Designing a minibinder against ribosomal protein bS6

The binder covers a face of the target's beta sheet, where nonpolar side chains lie among charged ones, along with a neighboring loop and part of a helix. The target is small ribosomal subunit protein bS6 from Phytoplasma, and the binder is an 86-residue miniprotein.

Target sequence: MRKYEIMYILSPVLNEKQIDTVNKNINSIFEKEGQILEYQKAELKELDYPIKKFNQGFYNSLLVQANNDMVKEFNRVMNITEEVIRYIILKVEDK

Starting binder sequence: GPEDEIDIKGVVLESDNAEAMRQVREAVRELHRNPLKNLIEIGKKIARAIKKIYSDRKEAKDATTKVAAFFGSRKKVEAVINAVLN

Predicted starting complex, target first:
């Protein structure tokens, strides 16, 4: 298990229920055998430039404890989830 | 416009270089907090840290492009690349 810092941007056209549904699906990747250590509530922010004609997005962050299989699944899910505009996952150094 | 949009949805970045990863994460957090604040200056911090991860210039450019695309347009990402990696 290693720590990963995750950030992702969701479509600004989502309502609160739709955001909660997407975030629940994402969280489930880590909840069975991993752990969610921290999260930030979705916050609507302006984008530096339009992405798919959106000039805003809901910014989200997570800190998780996960193995390689969970990271692969996260990457797969993010690529097929149309509500996700962008994502990044960064390994946190081991100490 | 569409010509300024980078066709990369996301990225996974891992390295055993703990200092470089910490520098990338600190810069990414700064942009996440204020995504409109000085993207090119902070992007250069990202590029310099990624340069420590990859000895091959093409690999460093590719990784930097993927990380910076989370925050910025093609033009701004290219400016970062040219300043640090070209």
């Amino acid at each position: 298990m290693r720590k990963y810092e995750i950030m992702y941007i969701l479509s600004p056209v989502l309502n609160e229920k739709q955001i909660d549904t997407v975030n629940k699906n994402i969280n489930s990747i880590f909840e069975k055998e991993g752990q969610i250590l921290e999260y930030q509530k979705a916050e609507l922010k302006e984008l530096d430039y339009p992405i798919k004609k959106f000039n805003q997005g809901f910014y989200n962050s997570l800190l998780v404890q996960a193995n390689n299989d969970m990271v692969k699944e996260f990457n797969r899910v993010m690529n097929i989830t149309e509500e996700v505009i962008r994502y990044i996952i960064l390994k946190v150094e081991d100490k | 416009g569409p010509e300024d949009e980078i066709d990369i949805k996301g990225v996974v970045l891992e390295s055993d270089n703990a200092e470089a990863m910490r520098q990338v994460r600190e810069a990414v957090r700064e942009l996440h907090r204020n995504p409109l604040k000085n993207l090119i200056e902070i992007g250069k911090k990202i590029a310099r840290a990624i340069k420590k991860i990859y000895s091959d210039r093409k690999e460093a450019k590719d990784a930097t492009t993927k990380v910076a695309a989370f925050f910025g347009s093609r033009k701004k990402v290219e400016a970062v690349i040219n300043a640090v990696l070209n």

All structures and effects here come from a model that predicts complexes and scores their interfaces, and none is confirmed by experiment. Each step mutates the template, meaning the best design so far, and is compared with it. Mutations always refer to the binder.

Step 1. What do K9Y, E14Y and R33D do to the starting design?

Result: The variant ranks far worse, and the model finds no reliable placement for it. In the template, binder loop residue Lys9 hydrogen bonds to the backbone of target Met78, Thr81 and Val84. Binder Glu14, also in a loop, forms a salt bridge with target Arg2 and a hydrogen bond with target Tyr4, while Arg33 in binder helix 1 only grazes target Lys45. Tyrosines may fit the polar sites poorly, but the mutations cannot be judged separately.

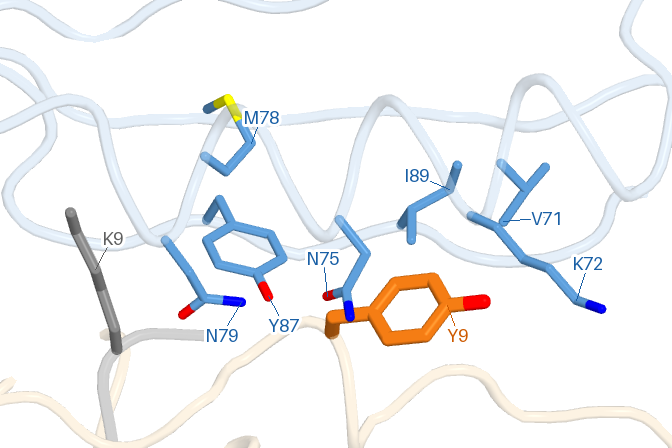
K9Y laid onto the earlier design's pose near target Met78, Asn79 and Tyr87, with the old side chain gray, the new one orange and target residues blue. In every panel, a dashed line is a polar contact in that particular model; only those that persist from model to model count as bonds in the text.

Step 2. How do V11L, P35D and K76M fare together?

Result: Predicted binding is much weaker. On the binder's strand, Leu11 keeps valine's backbone bonds to target Tyr87 and Ile89. However, binder loop residue 35 loses proline's contacts with target Tyr59 and Lys45, and Met76 in binder helix 4 loses lysine's salt bridge to target Asp48. Either loss could contribute, and the starting design remains the template.

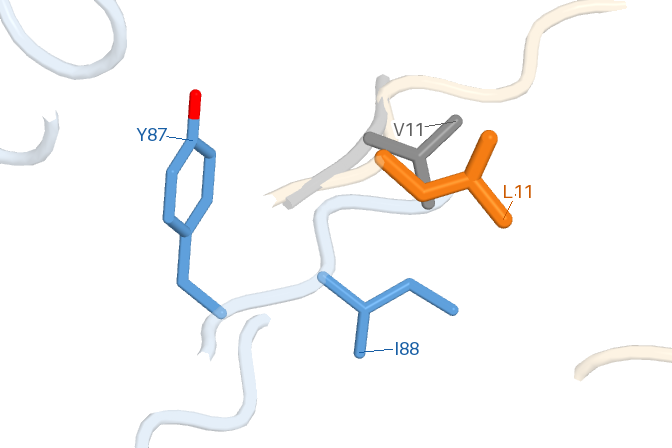
V11L beside target Tyr87 and Ile88.

Step 3. What happens with K58E, in binder helix 3?

Result: The design is superior by the score, and K58E is carried forward. Neither lysine nor glutamate makes lasting contact with the target here, so direct contacts do not explain the gain. Elsewhere, binder Lys9 adds a hydrogen bond to the backbone of target Asn79, and a backbone bond from binder Ser73 to target Asp48 replaces one from binder Gly72 to target Tyr49.

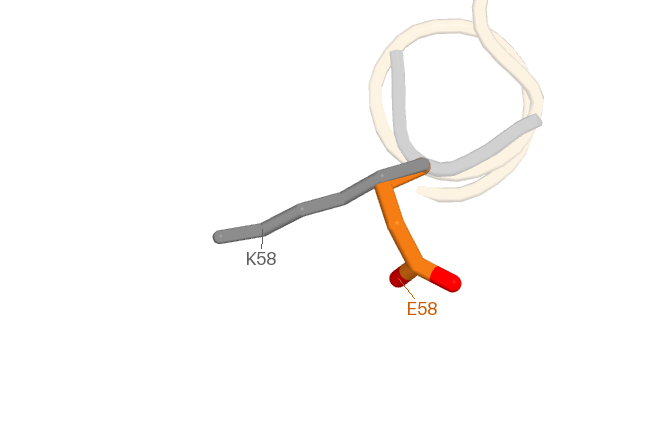
K58E, with no target residue close enough to be drawn.

Step 4. What is the effect of D16S, in the loop after the binder's strand?

Result: The ranking is about the same, so the template stays. Binder Asp16 forms a salt bridge with target Lys91, which neutral serine gives up. This ion pair seems to add little, as is common where water competes for the charges.

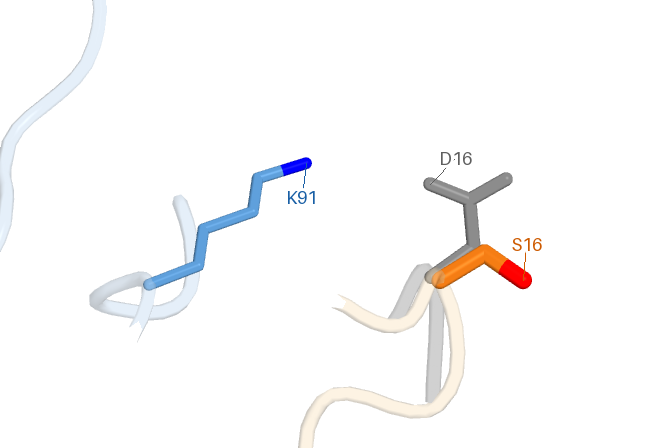
D16S beside target Lys91.

Step 5. How does R22K, in binder helix 1, compare?

Result: The predicted effect is negative. Binder Arg22 only brushes target Glu93, and lysine holds no consistent contact. The nearby salt bridge from binder Arg25 to target Glu93 also disappears, so the cost of this charge-preserving swap may be indirect.

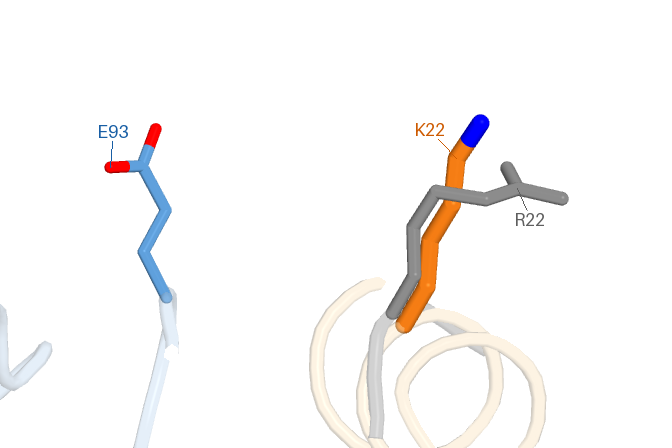
R22K near target Glu93.

Step 6. What follows from R33Q, farther along that helix?

Result: Predicted binding is essentially unchanged, and the template keeps Arg33. Arginine and glutamine both make a backbone hydrogen bond with target Lys45, an interaction that apparently does not need the positive charge.

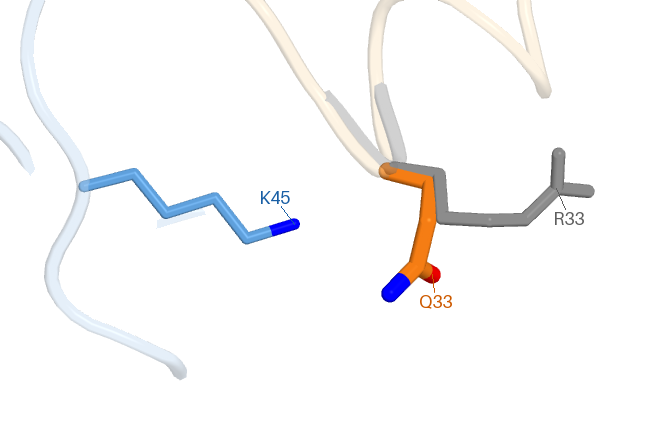
R33Q beside target Lys45.

Step 7. What does K9N do, just before the binder's strand?

Result: It is computed to be highly unfavorable. Binder Lys9 lies along target Met78, Val84 and Tyr87, and hydrogen bonds to the backbone of target Met78, Asn79, Thr81 and Val84. Asparagine retains only the main-chain pairing with target Tyr87. It is probably too short to reach the carbonyls at the end of the target helix, which suit lysine's positive tip.

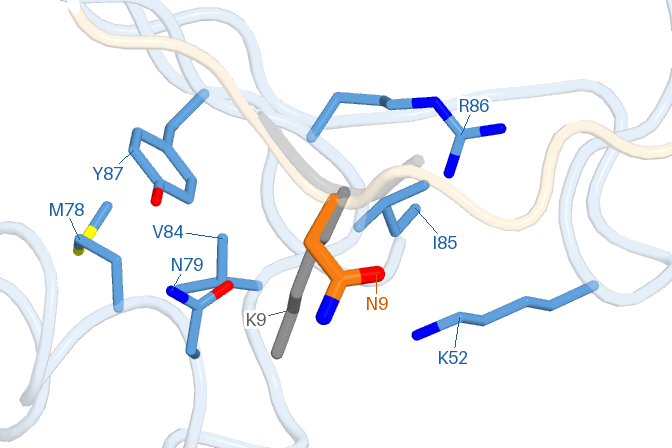
K9N among target Met78, Asn79, Val84 and Tyr87.

Step 8. How does the combination V12Y, L13V and R25K fare?

Result: It is far inferior by the score, with no dependable model of the complex. On the template's strand, Val12 nestles against target Val71, Asn75 and Ile89, and binder Leu13 meets target Leu90. Arg25 in binder helix 1 bridges target Glu5 and Glu93. Tyrosine may crowd its site, valine may leave a gap and lysine may bridge less well, but their shares are unknown.

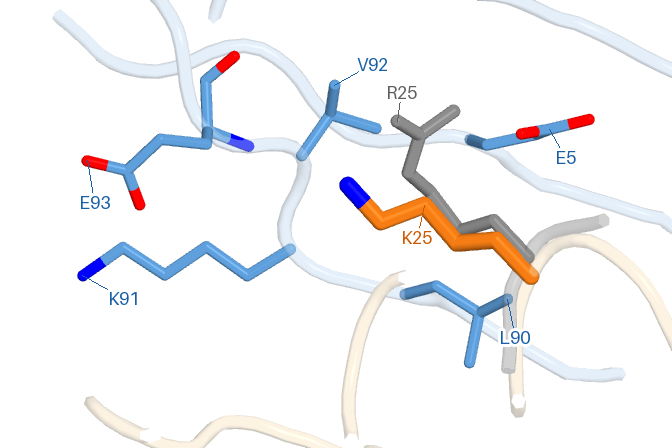
R25K with target Glu5, Leu90, Val92 and Glu93.

Step 9. What happens with M21W, in binder helix 1?

Result: Predicted binding is far weaker, and the binder's position becomes uncertain. Binder Met21 rests against target Leu90 and Lys91. A flexible methionine can adapt to a narrow space that plausibly cannot hold tryptophan's large, rigid rings.

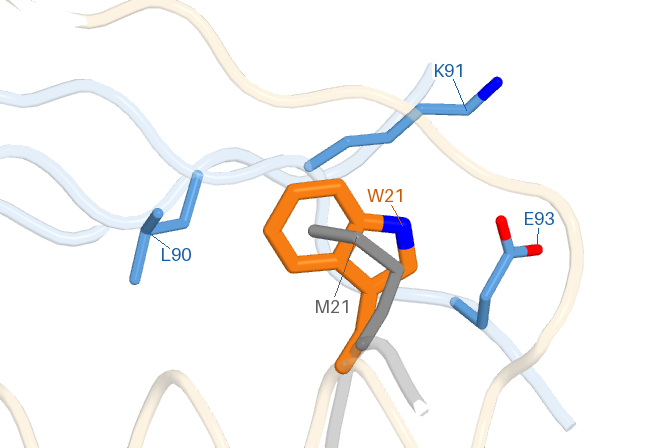
M21W near target Leu90, Lys91 and Glu93.

Step 10. What is the effect of R29P, in the same helix?

Result: The design ranks much worse. Binder Arg29 forms a salt bridge with target Glu5 and touches target Met7, and proline does neither. Proline also lacks the backbone hydrogen that a helix uses for bonding, so distortion may add to the cost.

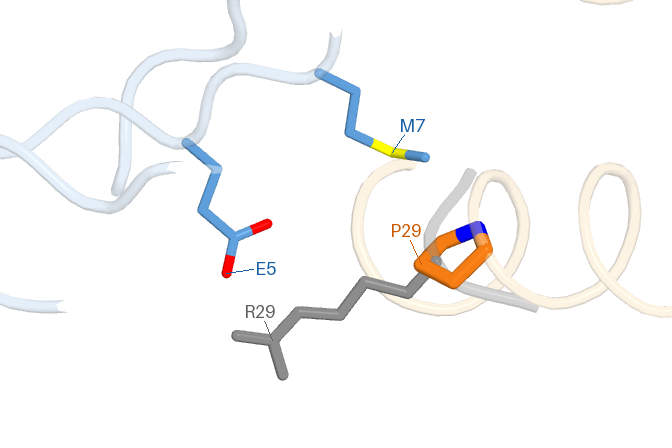
R29P beside target Glu5 and Met7.

Step 11. How does F70H, in binder helix 3, compare?

Result: The predicted effect is roughly neutral, and Phe70 stays in the template. Histidine loses phenylalanine's contacts with target Met7 and Tyr8 but keeps those with target Ile9, Arg86, Tyr87 and Ile88. A smaller, more polar ring seems to cover enough of this patch.

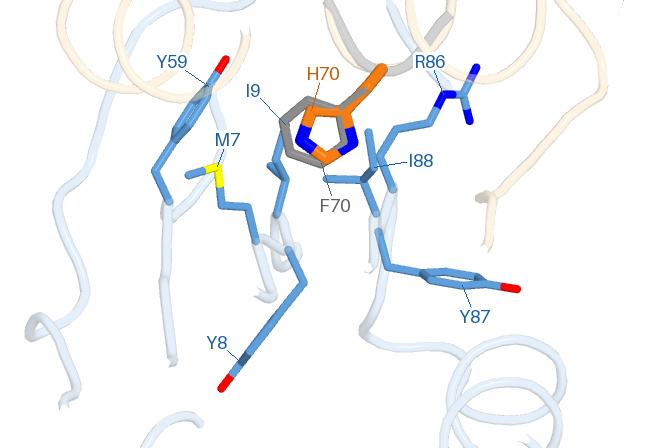
F70H among target Met7, Tyr8, Ile9, Arg86 and Ile88.

Step 12. What do G1A, L13E and V28L do together?

Result: The set is computed to be very unfavorable and yields no trustworthy pose. Gly1, at the template's tip, makes no regular target contact, whereas Leu13 on its strand and Val28 in its first helix both meet target Leu90, with Val28 also reaching target Met7. A buried charge or extra bulk could disrupt this nonpolar cluster, though neither is tested alone.

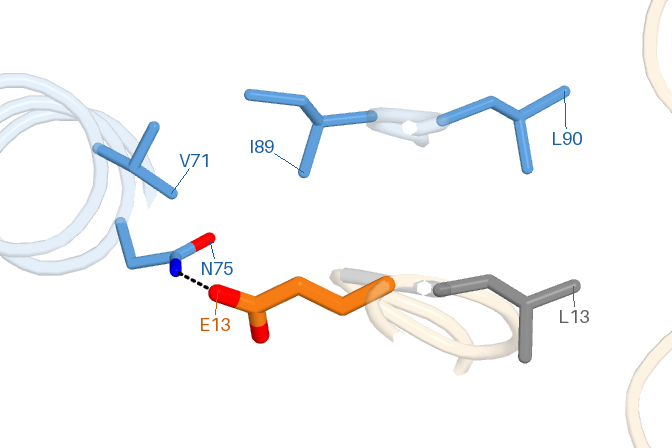
L13E near target Ile89 and Leu90.

Step 13. What follows from V24I, in binder helix 1?

Result: The variant is inferior by the score. Both side chains touch target Leu90, so the local contacts offer no clear explanation. Farther away, binder Glu5 leaves target Tyr49 and backbone bonds to that target loop rearrange, suggesting that the added methyl group may shift how the binder sits.

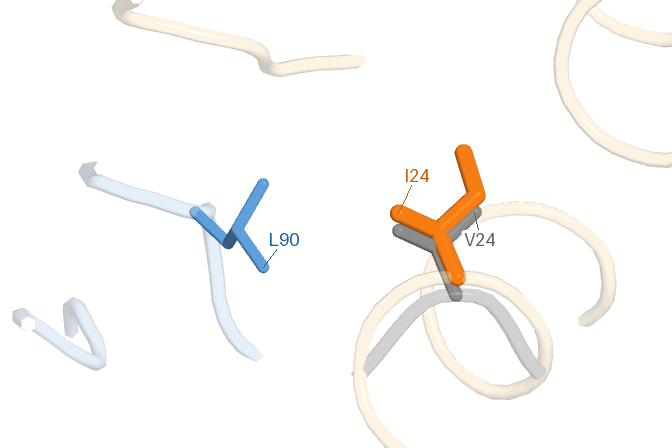
V24I beside target Leu90.

Step 14. How do E14D, N17D and H32F fare?

Result: The predicted effect is strongly negative. In the loop after the binder's strand, the shorter Asp14 keeps the hydrogen bond to target Tyr4 and gains a salt bridge to target Arg2, but no longer lies against the tyrosine. Binder residue 17 has no stable target contact in either form. In binder helix 1, Phe32 keeps histidine's contacts and adds target Asn60. Meanwhile, the binder's opening loop loses contacts with target Tyr49, Ile51 and Arg86. These losses may outweigh the gains, but no single mutation can be blamed.

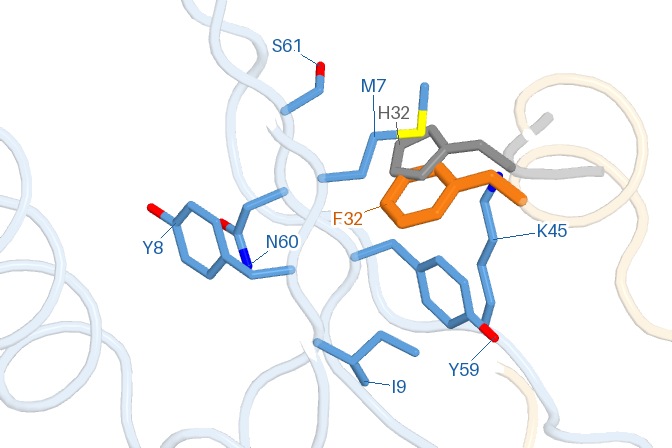
H32F with target Met7, Lys45, Tyr59 and Asn60.

Step 15. What happens with D4Q, V11F and M21A?

Result: The design ranks far worse, and its placement on the target is unreliable. In the template, loop residue Asp4 merely skims target Tyr49, strand residue Val11 leans on target Ile88, and helix residue Met21 covers target Leu90. Phenylalanine might obstruct the strand pairing, while alanine might leave a cavity.

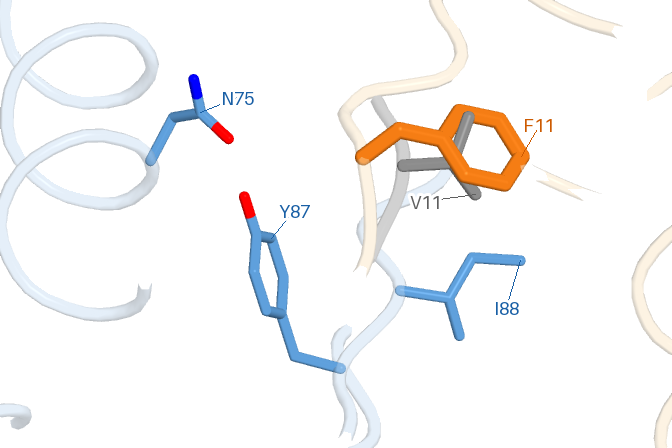
V11F near target Asn75, Tyr87 and Ile88.

Step 16. What is the combined effect of V11I, D16P and P35I?

Result: Predicted binding is much weaker. On the binder's strand, Ile11 keeps the backbone bond to target Ile89 but loses the one to target Tyr87. In the binder's loops, Pro16 drops the salt bridge to target Lys91, and Ile35 trades target Tyr59 for Leu47. Since D16S loses the same bridge without clear cost, likelier causes are disturbed strand pairing, proline's rigidity at position 16 or the change at position 35.

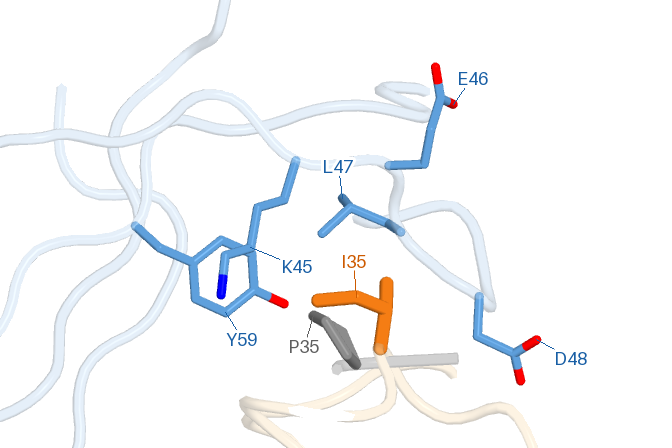
P35I among target Lys45, Leu47 and Tyr59.

Step 17. What do H32F, L39P and G72M do together?

Result: The design ranks better and becomes the template. In binder helix 1, Phe32 preserves histidine's contacts with target Met7, Tyr59 and Lys45 and extends to target Asn60 and Ser61. Pro39 in binder helix 2 has only a glancing contact with target Asp48, where leucine sat closer, and binder loop residue Met72, like glycine, hardly meets target Asp48 and Tyr49. A nonpolar ring against methionine and tyrosine is a plausible source of the gain. However, H32F also appears in the much poorer variant of step 14 and is never tested alone, so the credit belongs to the set.

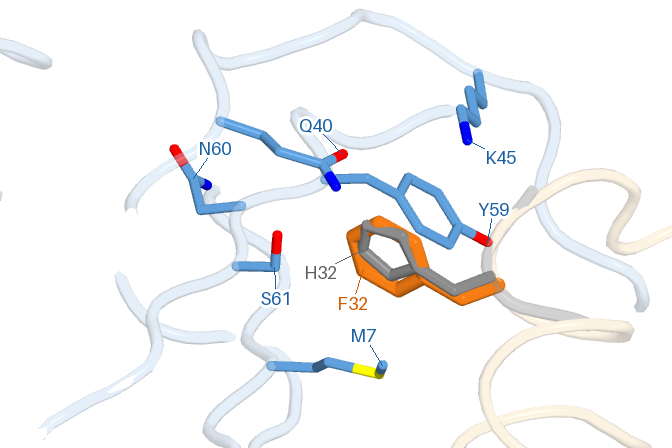
H32F with target Met7, Tyr59, Asn60 and Ser61.

The best design overall carries K58E, H32F, L39P and G72M. It ranks better than the starting design, and its interface is predicted with confidence.

Final binder sequence: GPEDEIDIKGVVLESDNAEAMRQVREAVRELFRNPLKNPIEIGKKIARAIKKIYSDREEAKDATTKVAAFFMSRKKVEAVINAVLN

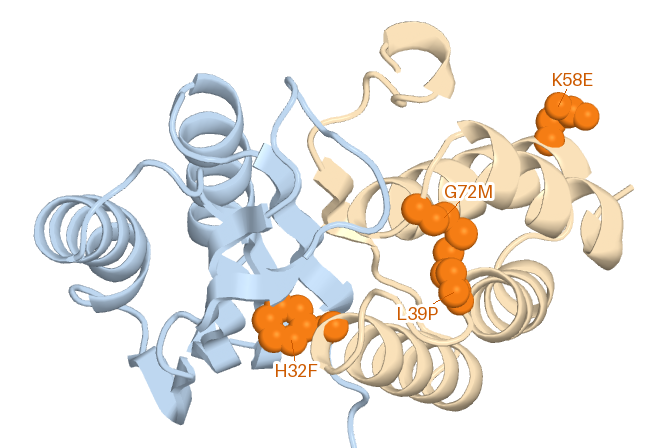
The whole final complex, with the target pale blue, the binder pale orange and side chains that differ from the start as orange spheres.

The predictions favor a binder whose strand, at positions 11 to 13, pairs with the backbone of target Tyr87, Ile89 and Lys91. Just before it, position 9 calls for a long, positive side chain such as lysine to reach the target backbone from Met78 to Val84. Around target Leu90, they favor closely fitted nonpolar residues: binder Leu13, Met21, Val24 and Val28. Beside these, arginines at binder positions 22, 25 and 29 complement target Glu5 and Glu93. Support for the side chains at positions 11 to 13, 25 and 28 comes only from contacts and combined mutations.

Rings suit the surface around target Met7, with phenylalanine at binder position 32 in the best design and either phenylalanine or histidine at 70. Binder positions 16 and 33 tolerate the neutral polar replacements tried. The predictions argue against shortening binder Lys9, adding bulk at positions 21 or 24, swapping Arg22 for lysine, or putting proline into the helix at position 29.